Tuning a nanobody against a bacterial Dabb family protein

The starting design is a 113-residue nanobody that sits across a helix and the neighbouring strand of its target, a bacterial Dabb family protein.

Target sequence: MIQHIVLFRVKDGTPRELQQKACDRLEGLAGKIPGVRSLKAGLDIGVSGNFDFGLVAELDDQAALDRFSTDAGHLDVAYWILEFREEIAILDIAR

Starting nanobody: DVQLQASGGGSVQAGGSLRLSCVASQNISDNWVLGWYRQVPGSQRERVALIHKGEIRYAGSVEGRFTISRDNAKNSIYLQMNNLKPEDSAVYYCRAEHNKSYWGQGTQVTVSS

Predicted complex (target, then binder):
Amino acid sequence: MIQHIVLFRVKDGTPRELQQKACDRLEGLAGKIPGVRSLKAGLDIGVSGNFDFGLVAELDDQAALDRFSTDAGHLDVAYWILEFREEIAILDIAR
Amino acid sequence: DVQLQASGGGSVQAGGSLRLSCVASQNISDNWVLGWYRQVPGSQRERVALIHKGEIRYAGSVEGRFTISRDNAKNSIYLQMNNLKPEDSAVYYCRAEHNKSYWGQGTQVTVSS
């Protein structure tokens, strides 16, 4: 199993409702991509210096990560987030 | 930090062509998300083209007329713009993203009727 962790920092002035919409769209991918066991996303509690929102996904294996990474629906969301994100950090943990 | 230098803008008549170039100050690889954006004064900056690994995406208004490409050996991103229309007039910006976004300074494109 792979735990996929992604953190996003957004441009100054990005509305919180847009960030929440990003979280909702990311969570909507879980049931649509084989091998994605769960995907949870949420806003930071507002600690200065933290990233602004992020996700944790539980993936079956490397093949599931590859399907997720190339899925058209996921890429549509990812490229849409690109329009207001300023920084991204990714960590993939083997479990 | 990555510096991006955009060039190739200018004035053309409708139906004409321009080729925009953007040179990065360090190596860029296929893992980078590369794009061209444009902005008309008073409007939000909009993405017109994106290239990332095997993915290429265009805004509907430019599909079939614009072609994004990259030359990793020259650390360069290109936008070939054909059959230009007055509504394509804007400042064009290149963008490169790996962990952070880097932007070029912009190059003006003006298309006259």

Every structure and outcome here is computed rather than measured, with each effect reflecting how a predicted interface is rated. Residues are numbered sequentially along each chain, not by an antibody scheme.

The binder's CDR2 gathers around Tyr79 on the target helix. Leu50, His52, Glu55 and Arg57 all touch this tyrosine, and Arg57 also forms a salt bridge with target Asp76. Further along the helix, binder Val33, Arg95 and Glu97 lie against target Leu82, while framework residues Tyr37 and Arg47 engage target Glu83. CDR3 follows the strand, where binder Asn99 and Ser101 make backbone hydrogen bonds with target Ile88 and Glu86. Each variant is built on the running best, initially this design.

1. With phenylalanine in place of Glu55 and tryptophan in place of Ser101, the variant ranks worse than the start. The phenylalanine keeps touching target Leu75 but trades Tyr79 for Thr70. The tryptophan lies against target Glu86 and bonds to its backbone, yet nearby CDR3 residues lose contacts with target Leu82, Glu87 and Ile88. Either edit could be responsible, and neither is kept.

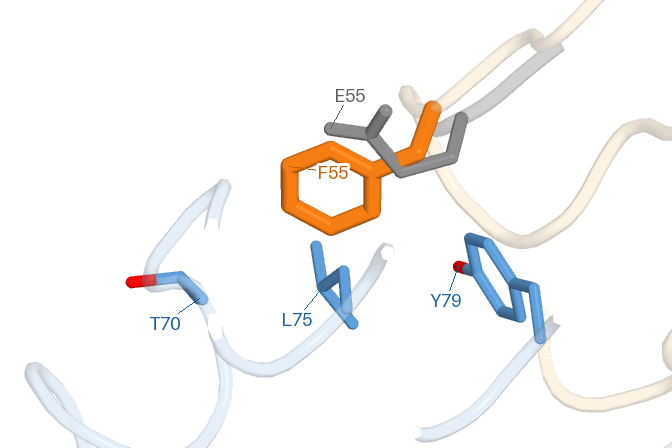
Phenylalanine in place of Glu55 near target Thr70, Leu75 and Tyr79, with the old side chain gray, the new one orange and target residues blue. These views use one predicted model apiece and draw its polar contacts as dashes; only those that persist from model to model count as bonds in the text.

2. Valine in place of Leu50 and tyrosine in place of Arg57 bring a large predicted loss. Both original residues rest against target Tyr79, and a neutral tyrosine cannot reproduce the arginine's salt bridge with target Asp76. That may matter, but the variant cannot be placed reliably on the target, so its contacts are unknown.

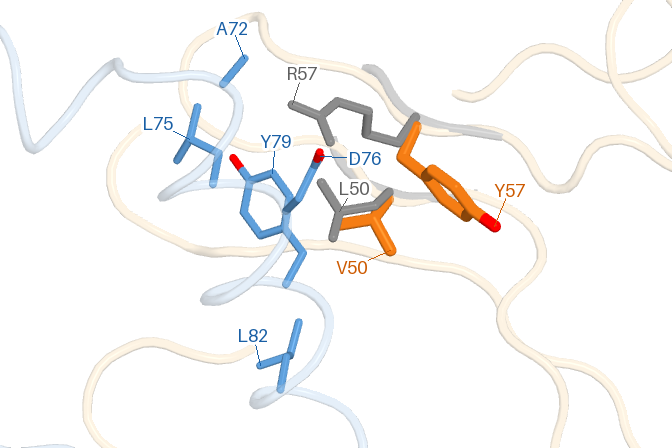
Valine in place of Leu50 and tyrosine in place of Arg57, overlaid on the earlier pose near target Asp76, Tyr79 and Leu82.

3. A variant with threonine in place of Arg95 and isoleucine in place of Asn99 underperforms badly in silico. In the starting design, Arg95 donates hydrogen bonds to the target backbone at Leu82 and Arg85, while Asn99 pairs with Ile88 through its main chain. Threonine is probably too short to stand in for arginine, though there is no trustworthy pose to check this against.

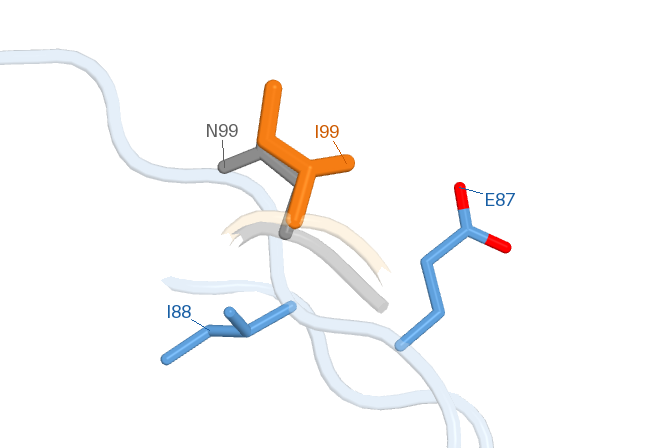
Isoleucine in place of Asn99, overlaid on the earlier pose beside target Glu87 and Ile88.

4. Asparagine in place of His52, together with aspartate in place of Glu55, gives a predicted gain. Asn52 preserves the histidine's hydrogen bond and close fit with target Tyr79. Asp55 adds a hydrogen bond to that tyrosine which the longer glutamate did not make, although binder Arg47 loses some packing against target Glu83. Short polar side chains may meet the tyrosine's hydroxyl more comfortably. Both edits enter the running best.

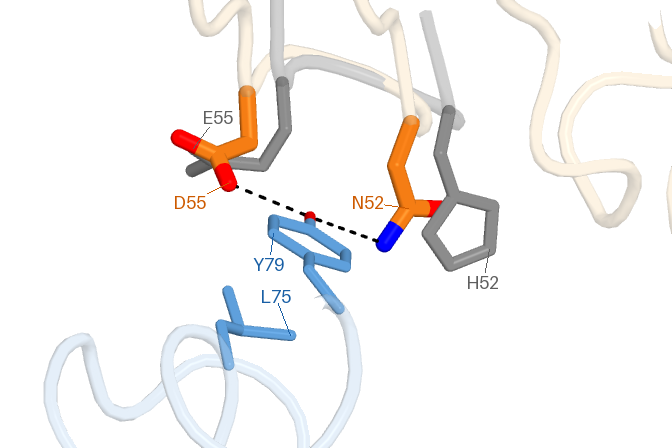
Asparagine in place of His52 and aspartate in place of Glu55, with target Leu75 and Tyr79.

5. Putting aspartate in place of Asn52 and proline in place of Ser101 makes the design rank worse. Asp52 still bonds to target Tyr79, and the proline settles against Glu86, which the serine only grazes in the running best. Elsewhere, binder Asp55 and Glu97 lose their packing with target Tyr79 and Leu82, and binder Arg95 gives up a salt bridge to Glu83 that it has in the running best. Repulsion between the neighbouring aspartates or a stiffened CDR3 could be the cause.

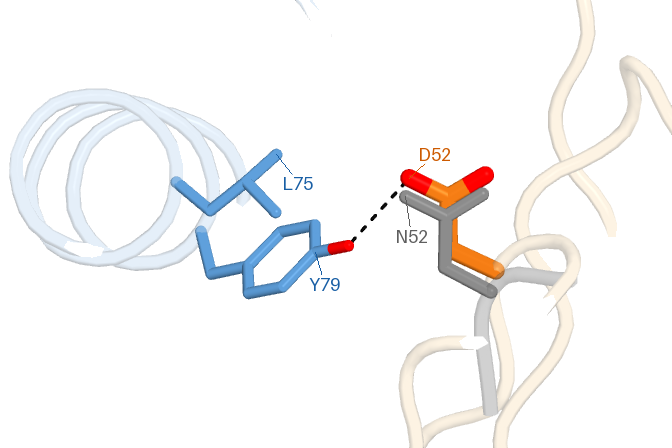
Aspartate in place of Asn52, with target Leu75 and Tyr79.

6. Isoleucine in place of Arg95 and glycine in place of Ser101 produce a steep predicted loss. The arginine lies along target Leu82, bonds to its backbone and pairs with Glu83, whereas isoleucine finds no lasting contact with the target. Glycine brushes target Glu86 much as serine does. The contacts point toward position 95, although extra loop flexibility from glycine could contribute.

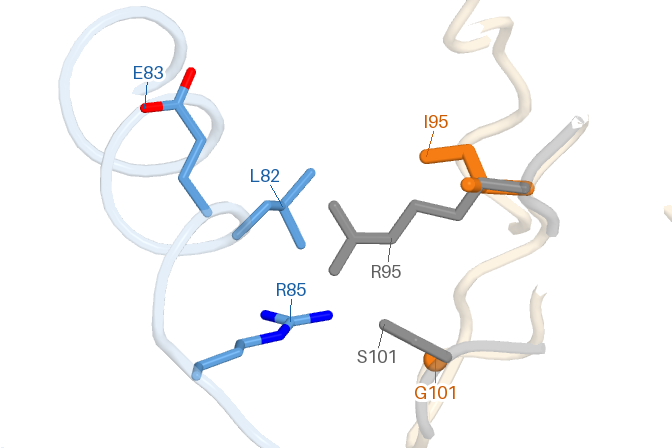
Isoleucine in place of Arg95 and glycine in place of Ser101, with target Leu82, Glu83 and Arg85.

7. With isoleucine in place of Val33 and serine in place of Asn99, the variant outperforms the running best in silico. Valine by now only just reaches target Leu82, and isoleucine, one carbon larger, fits against it. Ser99 retains the main-chain hydrogen bond with target Ile88. Fuller hydrophobic contact at Leu82 is a plausible reason, but the edits arrive together, and both are carried forward.

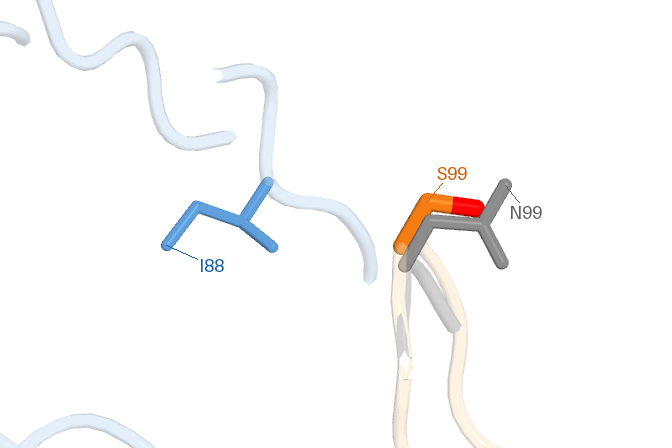
Serine in place of Asn99, beside target Ile88.

8. Leucine in place of Asp55, on its own, ranks far worse. The aspartate both touches target Tyr79 and hydrogen bonds to it. Leucine has a similar branched shape but no polar atoms in its side chain, and the prediction finds no dependable arrangement for the complex. This suggests that polarity at position 55 matters more than filling the space.

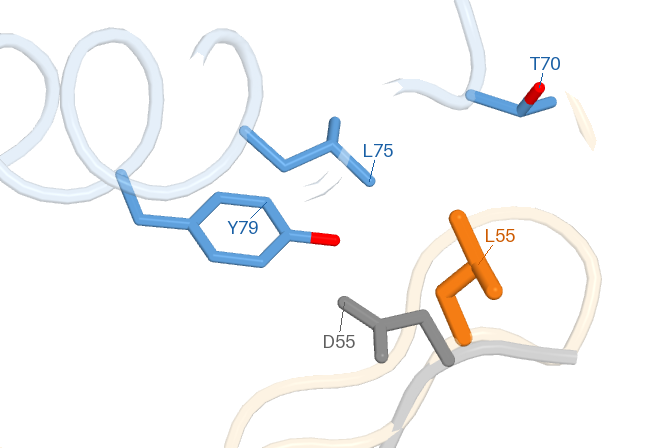
Leucine in place of Asp55, with target Thr70, Leu75 and Tyr79.

9. Valine in place of Glu97 yields a predicted gain. The glutamate touches target Leu82 and Arg85 and forms a salt bridge with the latter. Valine keeps only the Leu82 contact, while neighbouring binder His98 gains a backbone hydrogen bond to target Arg85. Exposed salt bridges often contribute little because water competes for both charges, so a compact nonpolar partner for Leu82 may be worth the exchange. Val97 joins the running best.

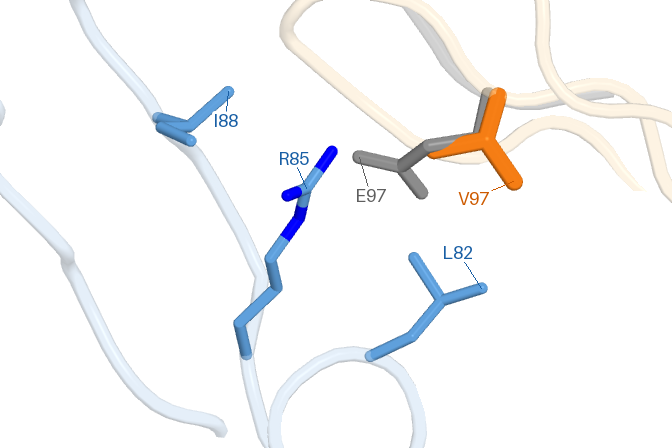
Valine in place of Glu97, with target Leu82, Arg85 and Ile88.

10. The variant carrying valine in place of Leu50 and valine in place of Ser101 underperforms by a wide margin in silico. In the running best, Leu50 supports target Tyr79, while Ser101 hardly meets Glu86. Shortening the leucine might leave the tyrosine less well seated, but the new pose is too uncertain to show what either valine does.

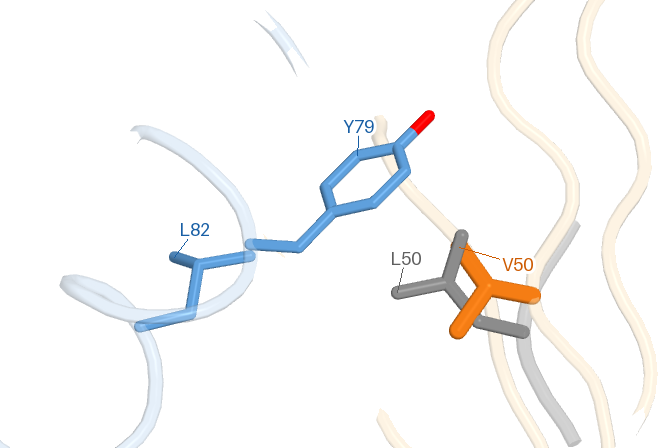
Valine in place of Leu50, with target Tyr79 and Leu82.

11. Glycine in place of Arg95 causes a large predicted loss. The arginine's bond to the backbone of target Leu82 and its salt bridge with Glu83 both vanish, and glycine makes no stable contact. Binder Tyr37 and Arg47 also lose their links to Glu83. This single edit suggests that Arg95 organizes the polar cluster around that glutamate, a role that seems to outweigh its closeness to the like charge of target Lys11.

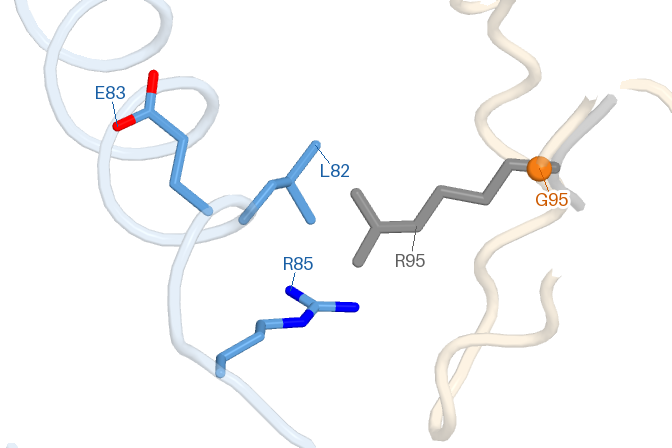
Glycine in place of Arg95, with target Leu82, Glu83 and Arg85.

12. With aspartate in place of Leu50 and proline in place of Val97, the design ranks far worse. The original residues give target Tyr79 and Leu82 nonpolar surfaces to rest on. Aspartate would bring a charge beside the aromatic ring, and proline could distort the CDR3 backbone. Without a reliable model of the complex, both explanations remain conjecture.

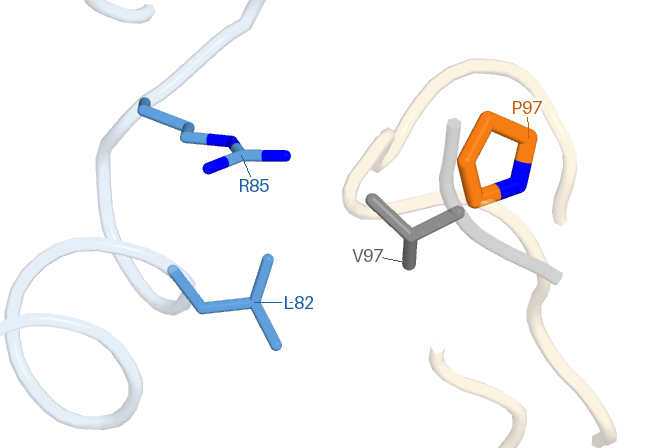
Proline in place of Val97, overlaid on the earlier pose near target Leu82 and Arg85.

13. Combining lysine in place of Asp55 with leucine in place of Arg95 leads to a heavy predicted loss. One edit reverses the charge of a hydrogen-bond partner of target Tyr79, and the other removes a positive partner of target Glu83. No convincing pose emerges. Each position has already proved sensitive when edited alone, so both may contribute.

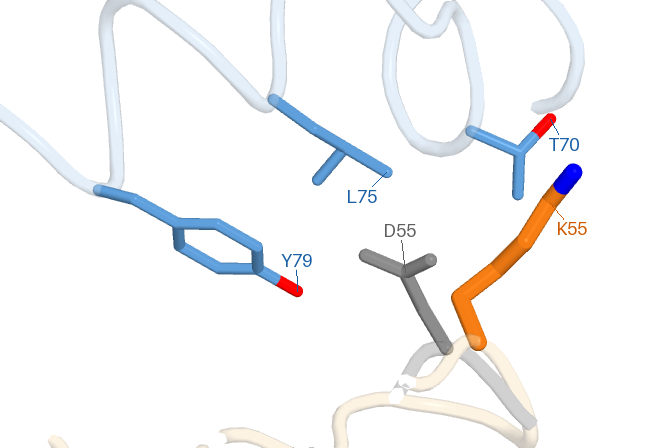
Lysine in place of Asp55, with target Thr70, Leu75 and Tyr79.

14. Phenylalanine in place of Asp55 strongly underperforms in silico. As in the first variant, the ring lies against target Thr70 and Leu75, and here it gives up the aspartate's hydrogen bond and contact with Tyr79. With no second edit involved, the result suggests that hydrophobic contact at this end of the helix is a poor substitute for engaging the tyrosine.

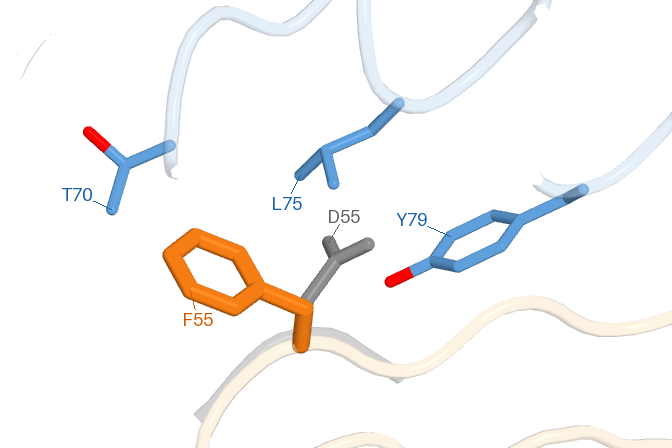
Phenylalanine in place of Asp55, with target Thr70, Leu75 and Tyr79.

15. Valine in place of Leu50, paired with alanine in place of Ser99, ranks much worse. Locally little changes, since valine still touches target Tyr79 and alanine keeps the backbone bond to Ile88. However, binder Tyr37 and Arg95 lose their hold on target Glu83, for reasons the local contacts do not explain. Every variant with Val50 has fared poorly, which casts suspicion on it, though it always comes with another edit.

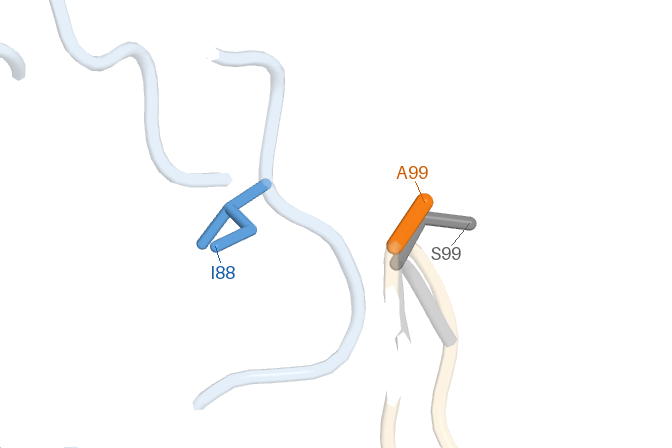
Alanine in place of Ser99, beside target Ile88.

16. Glutamate in place of Leu50 and glycine in place of Ser101 result in a large predicted loss. The leucine's nonpolar contact with target Tyr79 looks like more to lose than the serine's glancing touch on Glu86, and burying a carboxylate is generally costly. The variant's position on the target is unresolved, so this reading rests on the old contacts alone.

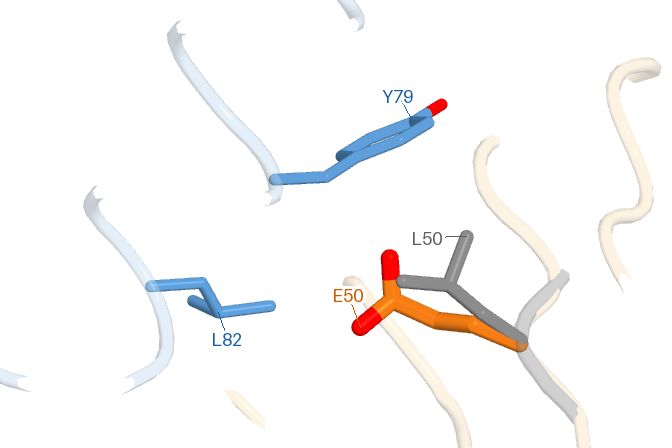
Glutamate in place of Leu50, overlaid on the earlier pose near target Tyr79 and Leu82.

17. With tryptophan in place of Arg95 and asparagine in place of Ser99, the variant ranks far worse. Tryptophan reaches target Leu82 but reproduces neither the bond to its backbone nor the salt bridge with Glu83, and binder Tyr37 loses its close fit against that glutamate. Asn99 pairs with target Ile88 just as it does in the starting design. The likelier problem is that bulk cannot replace arginine's charge and hydrogen bonding.

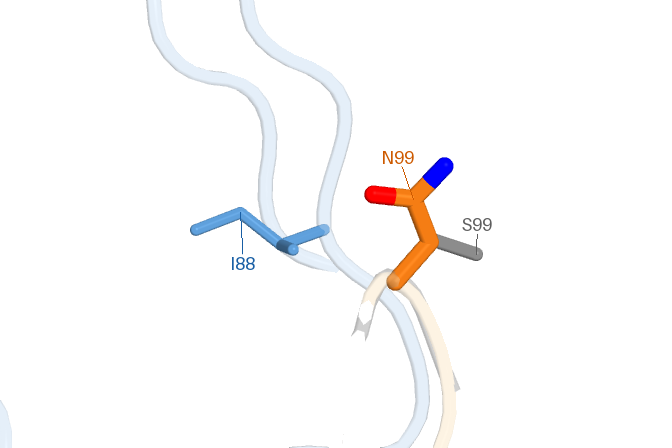
Asparagine in place of Ser99, beside target Ile88.

The best design overall is variant 9, which ranks far better than the start and has a confidently predicted interface. It carries isoleucine in place of Val33, asparagine in place of His52, aspartate in place of Glu55, valine in place of Glu97 and serine in place of Asn99.

Final nanobody: DVQLQASGGGSVQAGGSLRLSCVASQNISDNWILGWYRQVPGSQRERVALINKGDIRYAGSVEGRFTISRDNAKNSIYLQMNNLKPEDSAVYYCRAVHSKSYWGQGTQVTVSS

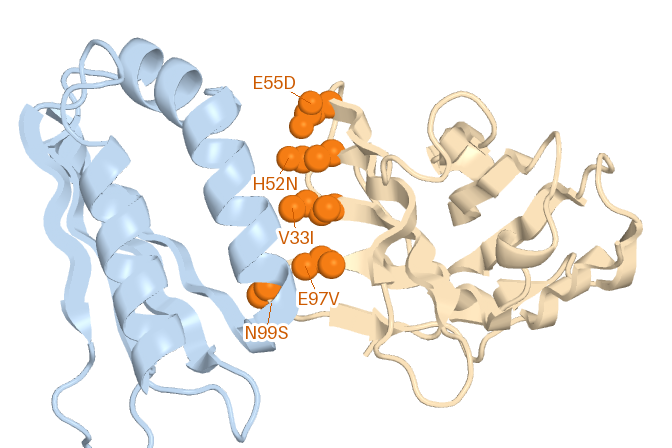
The whole final complex, with the target pale blue, the binder pale orange and the side chains that differ from the start as orange spheres.

The predictions favor a binder built around Tyr79, Leu82 and Glu83 on the target helix. Around Tyr79, they prefer short hydrogen-bonding side chains, binder Asn52 and especially Asp55, backed by nonpolar Leu50 and by Arg57, which also pairs with target Asp76. Target Leu82 is best served by branched hydrophobic residues, binder Ile33 and Val97. Target Glu83 calls for the polar cluster of binder Tyr37, Arg47 and Arg95. Along the target strand, the hydrogen bonds come from the CDR3 backbone, so the case for a particular side chain at binder position 99 is weaker.

On the binder, the predictions argue most clearly against removing Arg95 or putting a large hydrophobic residue at position 55. They also disfavor shortening or charging Leu50 and show no benefit from changing Ser101, though that evidence comes only from paired edits. Added hydrophobic contact is favored beside target Leu82, provided the polar links to Tyr79 and Glu83 stay intact.